# Reading the interface of a minibinder for the Still life WH1 domain

The binder covers a mixed surface on the WH1 domain of Drosophila melanogaster Still life (isoform SIF type 1). Strands rich in aromatic side chains make up much of the site, with loops and a short stretch of helix adding charged, polar and nonpolar groups.

Target sequence: RRDGHLLSSFRLWAEVFHVSASGAGTVKWQQVSEDLVPVNITCIQDSPECIFHITAYNSQVDKILDVRLVQPGTRIGQASECFVYWKDPMTNDTWGLNFTSPIDAKQFRECCSPSFKFS

Starting binder, 87 residues: GGERALRLVKERFEEKGLEREYRRLEYQVEEWGEDDEEMERLLLEVARRYLNGEISDDEFIIKFVKIIREYSGYDEYLKKLLEEILQ

The two are predicted to dock like this:
Amino acid sequence: RRDGHLLSSFRLWAEVFHVSASGAGTVKWQQVSEDLVPVNITCIQDSPECIFHITAYNSQVDKILDVRLVQPGTRIGQASECFVYWKDPMTNDTWGLNFTSPIDAKQFRECCSPSFKFS
Amino acid sequence: GGERALRLVKERFEEKGLEREYRRLEYQVEEWGEDDEEMERLLLEVARRYLNGEISDDEFIIKFVKIIREYSGYDEYLKKLLEEILQ
Repeated sequence: RRDGHLLSSFRLWAEVFHVSASGAGTVKWQQVSEDLVPVNITCIQDSPECIFHITAYNSQVDKILDVRLVQPGTRIGQASECFVYWKDPMTNDTWGLNFTSPIDAKQFRECCSPSFKFS
Repeated sequence: GGERALRLVKERFEEKGLEREYRRLEYQVEEWGEDDEEMERLLLEVARRYLNGEISDDEFIIKFVKIIREYSGYDEYLKKLLEEILQ
């Protein structure tokens, strides 16, 4: 019923981290961004589930983050005031974002929470 | 450390509508800005390059945070944080 256009988007600065599920033996975080990069969070569907498309590019315009986060159903972990992480169910990979302030981490969690809109 | 460099760029950030980015840099200075003469020199240098048009808004933000973090022990803190997640 929707026209398929983007609904809304946010841009947050973060360092991007990744853990590959396919790594046998030692599992390690890898920083996939050389520095801080703009991370775009776009709500591409709000019913029946909320789908957030999270993307980022490096300075060479290579896509270093391109995942969909579905809510409800995705647990967003928080290791510090500025660091959030979640598992992508399609790949079982884990992604992490290291923000420059607690305000950004809070905004990420709130923007990716469907319950905020229905309270 | 780092407050002087922030004051130098405050007006430019306001003119460009970058007030949110400015507050994030303020957070970095408040939480991680050590009292270090070399860090201060590097931050002032990056601010001057930015104001002279030698680097973009994004390049300034990236370099500013990187310098703060290099002088504060942030990388060691982050390494331990990431290792704890995997335990």

Binder helix 2 lies along the target from Thr100 to Gln107. Helix 4 covers target Trp13 and Leu36 and forms salt bridges with target Arg11, Glu15 and Asp35. Helix 5 meets an aromatic patch that includes target Phe17, Trp29 and Phe83.

All structures and binding outcomes here are computational predictions, not measurements. Each mutant is compared with the parent sequence, the best design up to that point, and its substitutions are carried forward only where stated. Residues belong to the binder unless marked as the target's.

## 1. Ile85Ser

Ile85Ser is predicted to be beneficial. In helix 5, isoleucine rests against target Trp29, Ala79, Phe83 and Tyr85, whereas serine hydrogen-bonds to that tryptophan. A well-placed hydroxyl may make up for the lost nonpolar contact. Ser85 enters the parent sequence.

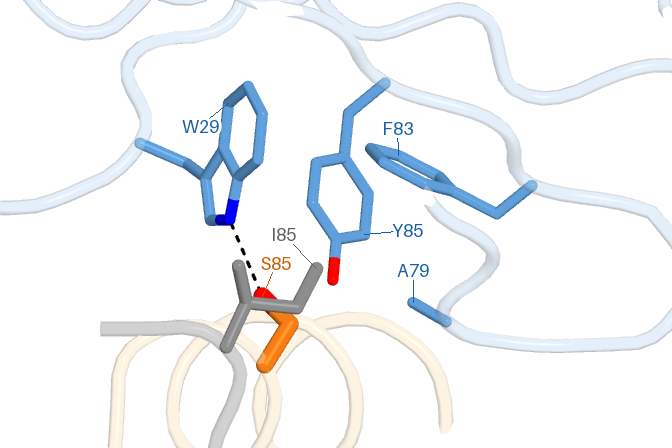
Ile85Ser beside target Trp29, Ala79, Phe83 and Tyr85, with the old side chain gray, the new one orange and target residues blue. Each close-up shows one of several predicted models, with close polar atoms joined by dashes; the text follows the consensus of the predictions, so the two can differ.

## 2. Arg20Leu and Arg24Tyr

With Arg20Leu and Arg24Tyr in helix 2, predicted affinity decreases. Leucine cannot keep the hydrogen bond from Arg20 to target Gln107. Tyr24 bonds to that glutamine instead and touches target Ile103, but gives up the salt bridge to target Asp104. Leaving this carboxylate without a polar partner may be the cost, though either substitution could contribute.

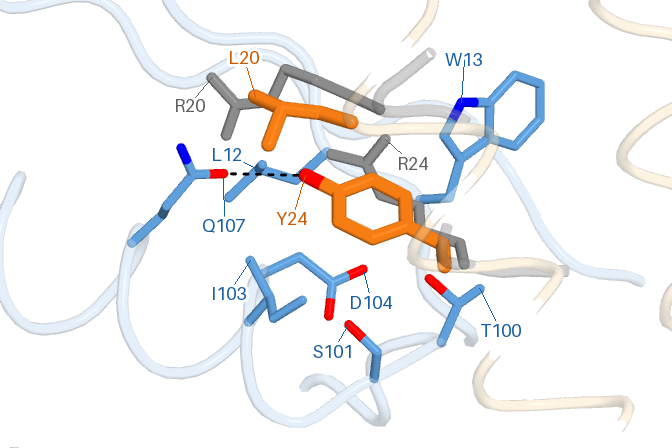
Arg20Leu and Arg24Tyr near target Ile103, Asp104 and Gln107.

## 3. Gln28Asn and Leu78Phe

The pair Gln28Asn and Leu78Phe is predicted to be neutral. The shorter amide in helix 2 still bonds to the backbone of target Thr100. In helix 5, Phe78 keeps contact with target Phe17 and reaches target Phe83 and Asn98. Losses elsewhere, including the salt bridge from Asp58 to target Arg11, may offset the added packing.

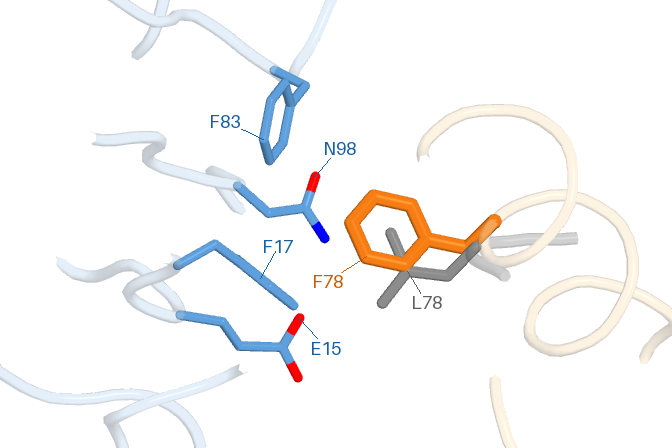
Leu78Phe among target Phe17, Phe83 and Asn98.

## 4. Tyr27Met, Val65Trp and Leu86Phe

The calculation strongly disfavors Tyr27Met with Val65Trp and Leu86Phe. In helix 2, methionine trades the tyrosine's contact with target Cys82 for target Ile103. Trp65 in helix 4 adds a hydrogen bond to target Glu15, and Phe86 in helix 5 extends to target Val19. More contact need not mean a better fit: the missing ring or the added bulk could be responsible.

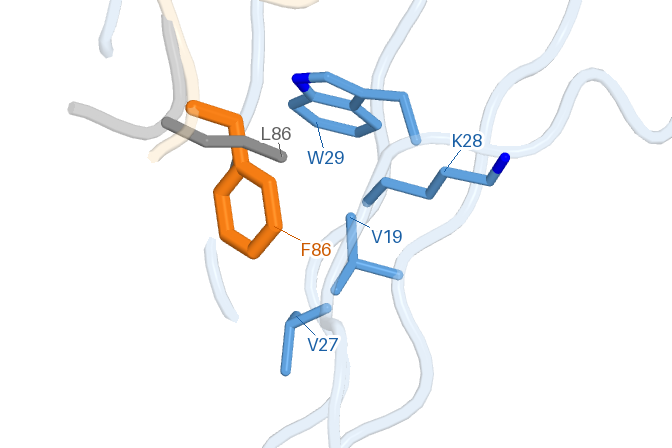
Leu86Phe beside target Val19, Val27, Lys28 and Trp29.

## 5. Arg20Gln, Tyr27Trp and Asp36Asn

The mutant carrying Arg20Gln, Tyr27Trp and Asp36Asn underperforms in silico. Gln20 only grazes target Gln107, to which arginine hydrogen-bonds. Trp27 keeps the tyrosine's contacts and adds target Thr100, while loop position 36 stays off the interface. The lost hydrogen bond is a possible cause, but the effects cannot be separated here.

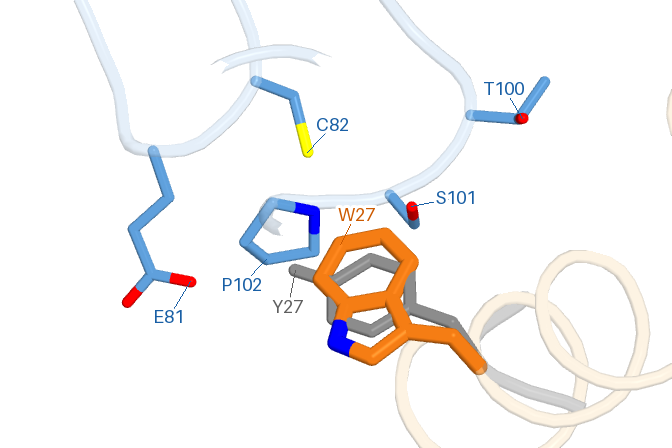
Tyr27Trp near target Cys82, Thr100, Ser101 and Pro102.

## 6. Glu21Met, Leu81Asn and Ser85Ile

For Glu21Met, Leu81Asn and Ser85Ile, the predicted effect is negative. Met21 in helix 2 makes fuller contact with target Trp13. In helix 5, Asn81 bonds to the backbone of target Ala79 but leaves target Ser80, and Ile85 forfeits the hydrogen bond to target Trp29. The helix 5 changes may outweigh the new packing, although Arg20 and Asp58 also lose polar contacts.

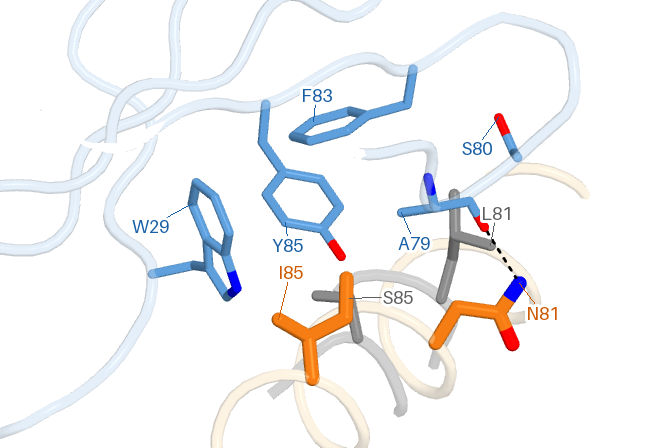
Leu81Asn and Ser85Ile with target Trp29, Ala79, Ser80 and Tyr85.

## 7. Arg7Lys, Arg20Lys and Ser85Ile

Together, Arg7Lys, Arg20Lys and Ser85Ile leave predicted affinity about level. Position 7 in helix 1 is off the interface. Lys20 lets go of target Gln107, but Arg24 picks up that hydrogen bond, and Ile85 recovers its original packing. Since restoring isoleucine brings no net penalty here, serine's advantage may depend on context or be masked by the other changes.

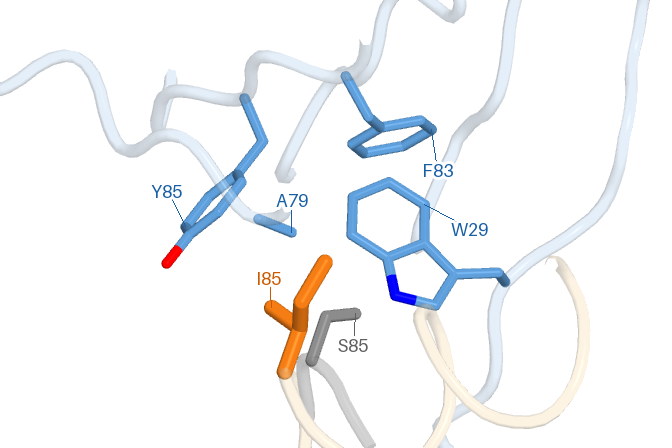
Ser85Ile among target Trp29, Ala79, Phe83 and Tyr85.

## 8. Arg69Phe

Arg69Phe is predicted to be strongly deleterious. The helix 4 arginine forms a salt bridge with target Glu15, which an uncharged ring cannot do. That loss may matter in this parent sequence, but the mutant cannot be placed reliably on the target, so the structural cause is uncertain.

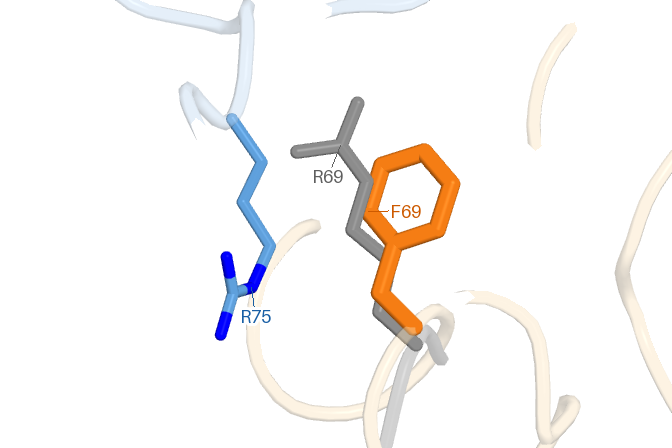
Arg69Phe near target Arg75, with the old binder laid onto the new pose.

## 9. Tyr27Ser, Leu81Ser and Leu86Ile

With Tyr27Ser, Leu81Ser and Leu86Ile, predicted affinity decreases sharply. Tyrosine spans target Cys82, Ser101 and Pro102, whereas Ser27 touches only target Ile103. Ser81 exchanges contact with target Ser80 for a bond to the backbone of target Ala79, and Ile86 keeps leucine's partners. Helix 4 also loses contacts with target Arg11 and Trp13, suggesting that the combination loosens the wider interface.

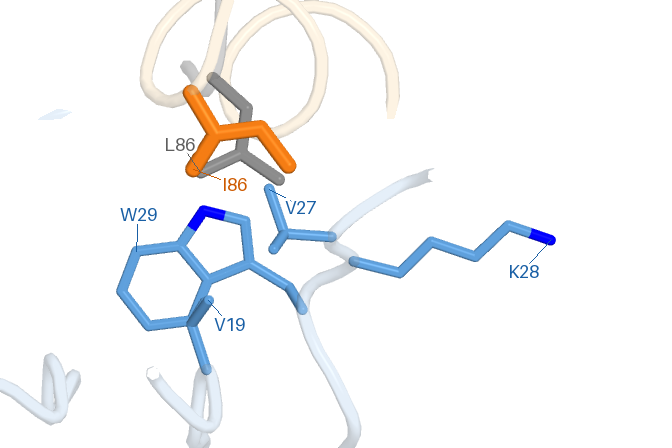
Leu86Ile beside target Val27, Lys28 and Trp29.

## 10. Arg4Lys, Glu14Lys and Leu42Lys

Arg4Lys, Glu14Lys and Leu42Lys are jointly neutral in silico. These positions in helices 1 and 3 have no lasting contact with the target before or after, which probably explains why even changes of charge are tolerated.

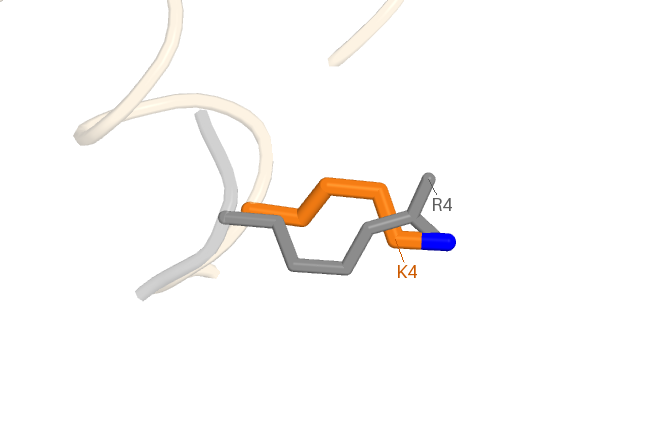
Arg4Lys, with no target residue close enough to be drawn.

## 11. Arg24Asn and Gln28Leu

The calculation favors Arg24Asn with Gln28Leu. Asn24 replaces a salt bridge with hydrogen bonds to target Ser101 and Asp104, while Arg20 takes over the charge pairing with that aspartate. Leu28 loses the bond to the backbone of target Thr100 and finds no consistent partner. A short amide may suit this polar patch, though neither substitution is tested alone. Both join the parent sequence.

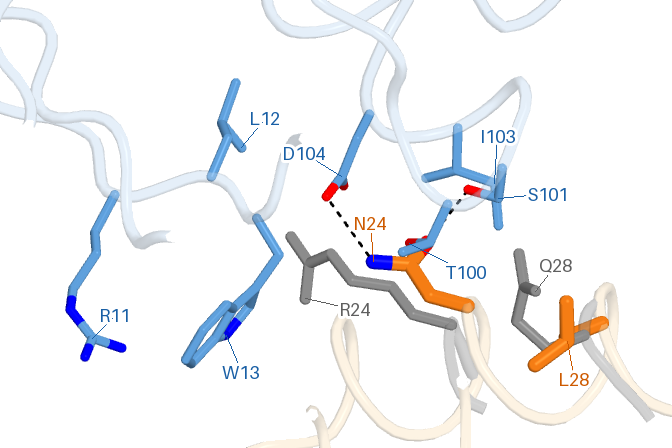
Arg24Asn and Gln28Leu near target Thr100, Ser101 and Asp104.

## 12. Arg20Gln, Arg69Phe and Leu81Val

The mutant with Arg20Gln, Arg69Phe and Leu81Val slightly outperforms the parent sequence in silico, and replaces it. Gln20 trades a salt bridge for hydrogen bonds to target Asp104 and Gln107, while Asn24 and Leu28 both reach target Thr100. Phe69 lies against target Glu15, and Val81 keeps leucine's partners.

Arg69Phe alone is strongly disfavored in mutant 8, so its predicted effect depends on the surrounding sequence. The contacts do not show why.

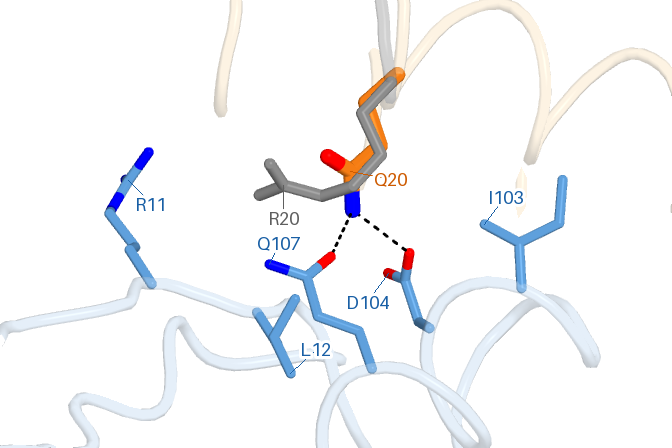
Arg20Gln near target Ile103, Asp104 and Gln107.

## 13. Gln20Lys, Asn24Arg and Val81Leu

Combining Gln20Lys, Asn24Arg and Val81Leu is predicted to be deleterious. Lys20 turns to the backbone of target Arg11, Arg24 regains its salt bridge with target Asp104, and position 81 keeps its partners. The amide hydrogen bonds of helix 2 disappear, as does the pairing of Asp58 with target Arg11. The neutral network plausibly fits better than long cationic side chains.

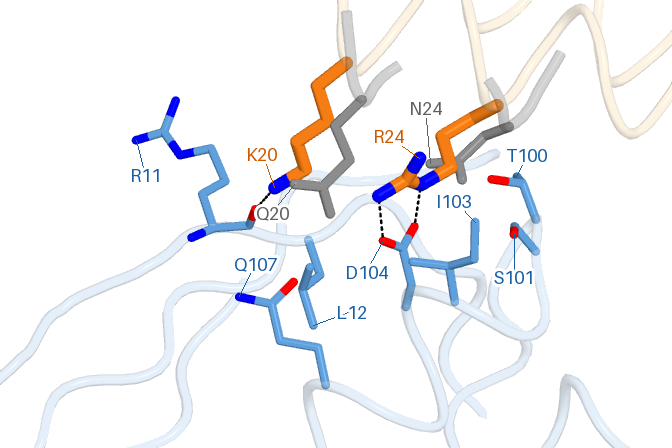
Gln20Lys and Asn24Arg with target Arg11, Ser101, Asp104 and Gln107.

## 14. Tyr74Ala

Tyr74Ala has essentially no predicted effect. Trimming this helix 5 side chain removes a hydrogen bond to target Asn98, while Tyr77 gains contact with target Ser80. The bond may be worth little, as often happens where water can replace a polar partner.

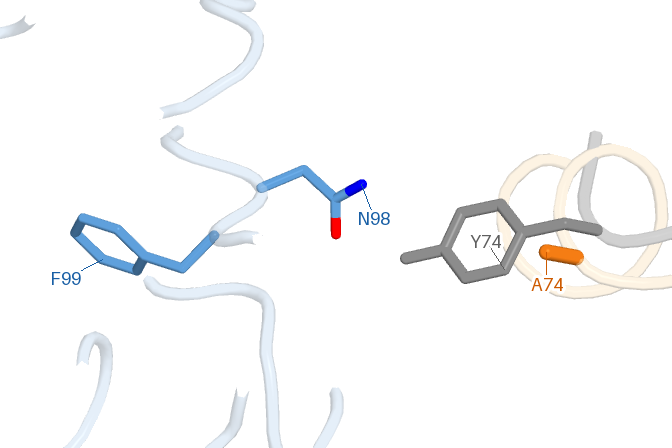
Tyr74Ala beside target Asn98 and Phe99.

## 15. Tyr27Trp

On its own, Tyr27Trp is predicted to be neutral. Tryptophan covers target Cys82, Ser101 and Pro102 as tyrosine does and adds target Glu81, while helix 5 loses some contact. Aromatic rings often stack well on proline, and either ring seems adequate here.

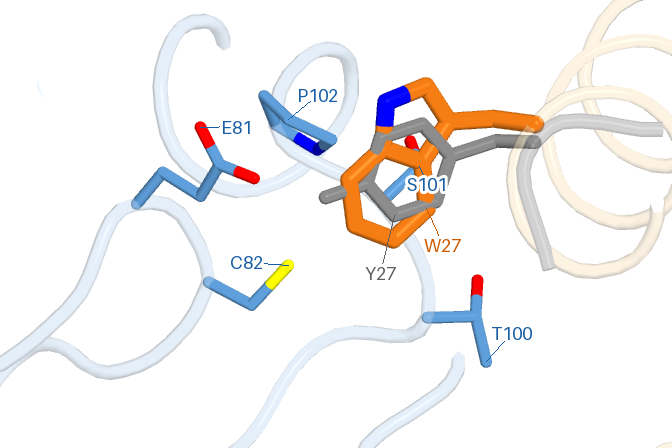
Tyr27Trp with target Glu81, Cys82, Ser101 and Pro102.

## 16. Glu21Tyr, Ile62Val and Val81Asn

The set Glu21Tyr, Ile62Val and Val81Asn is disfavored by the calculation. Tyr21 settles against target Trp13 and bonds to the backbone of target Arg11. Val62 in helix 4 keeps isoleucine's partners and adds target Leu36. Asn81, however, only brushes target Ala79 and Ser80. This weaker packing is a plausible cause, although position 21 changes too, as it does in mutant 6.

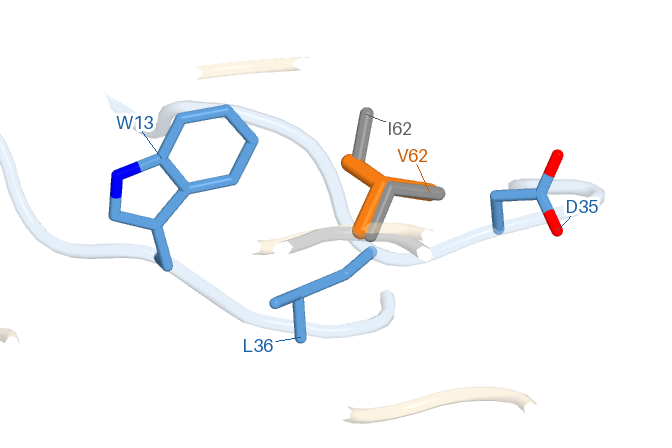
Ile62Val beside target Trp13, Asp35 and Leu36.

## 17. Gln20Ile and Ile62Val

With Gln20Ile and Ile62Val, predicted affinity is about unchanged. Ile20 gives up the hydrogen bonds to target Asp104 and Gln107, and Val62 again adds target Leu36. Those bonds seem dispensable or compensated, perhaps by a new one from Tyr27 to target Glu81. The result also makes Val62 a less likely culprit in mutant 16.

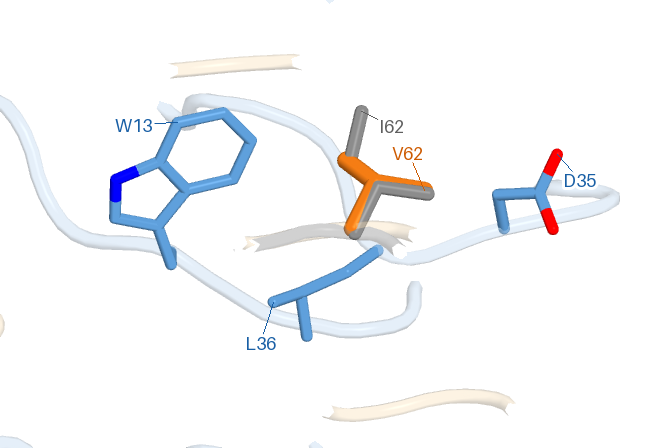
Ile62Val with target Trp13, Asp35 and Leu36.

## 18. Tyr27Gln and Leu82Phe

The predicted effect of Tyr27Gln with Leu82Phe is strongly negative. Glutamine removes the ring that covers target Pro102, while phenylalanine adds bulk where helix 5 meets target Phe17, Trp29 and Phe83. Either could spoil the fit, but the modelled complex is too uncertain to show new contacts.

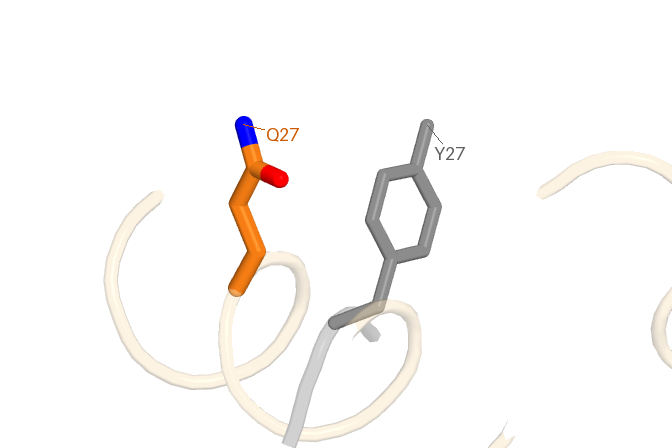
Tyr27Gln, with the old binder laid onto the new pose and no target residue near enough to draw.

## 19. Leu82Ile

Leu82Ile performs on a par with the parent sequence in silico. Isoleucine keeps the contacts with target Phe17, Trp29 and Phe83, and its backbone still hydrogen-bonds to that tryptophan. The site appears to accept different branching in an aliphatic side chain of the same size.

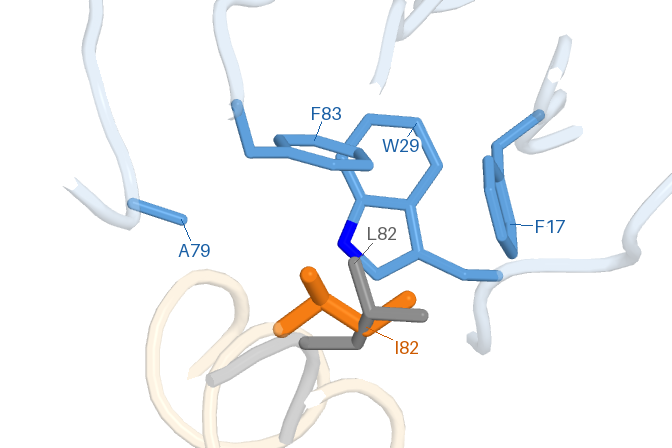
Leu82Ile among target Phe17, Trp29 and Phe83.

## What this target wants from a binder

The best design is mutant 12, which far outperforms the start in silico. It carries Arg20Gln, Arg24Asn, Gln28Leu, Arg69Phe, Leu81Val and Ile85Ser.

Final sequence: GGERALRLVKERFEEKGLEQEYRNLEYLVEEWGEDDEEMERLLLEVARRYLNGEISDDEFIIKFVKIIFEYSGYDEYLKKVLEESLQ

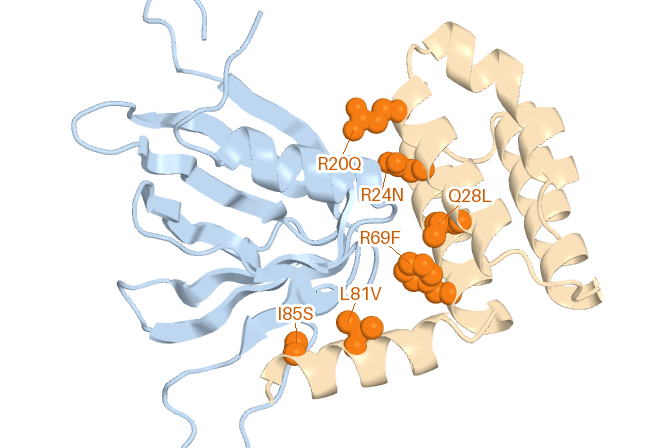
The final complex, with the target pale blue, the binder pale orange and side chains that differ from the start as orange spheres.

On helix 2, the predictions favor a short amide at position 24, bonding to target Thr100, Ser101 and Asp104, in combination with Leu28. They also favor an aromatic ring at position 27 against target Pro102. Position 20 is more permissive, with glutamine supplying further hydrogen bonds.

On helix 4, the favored design sets aliphatic Ile61, Ile62 and Val65 over target Trp13 and Leu36, with Asp58 and Lys66 pairing with target Arg11 and Asp35. Of these binder positions, only 62 and 65 are varied. On helix 5, the predictions favor leucine or isoleucine at 82 within the aromatic patch, valine or leucine at 81, and serine at 85 bonding to target Trp29.

The changes to avoid are removing the ring at 27 and making 81 polar. Every mutant with either is disfavored, although each carries other substitutions. Larger side chains bring no predicted gain simply by touching more of the target, and Phe69 calls for caution, since the calculation accepts it only alongside other changes.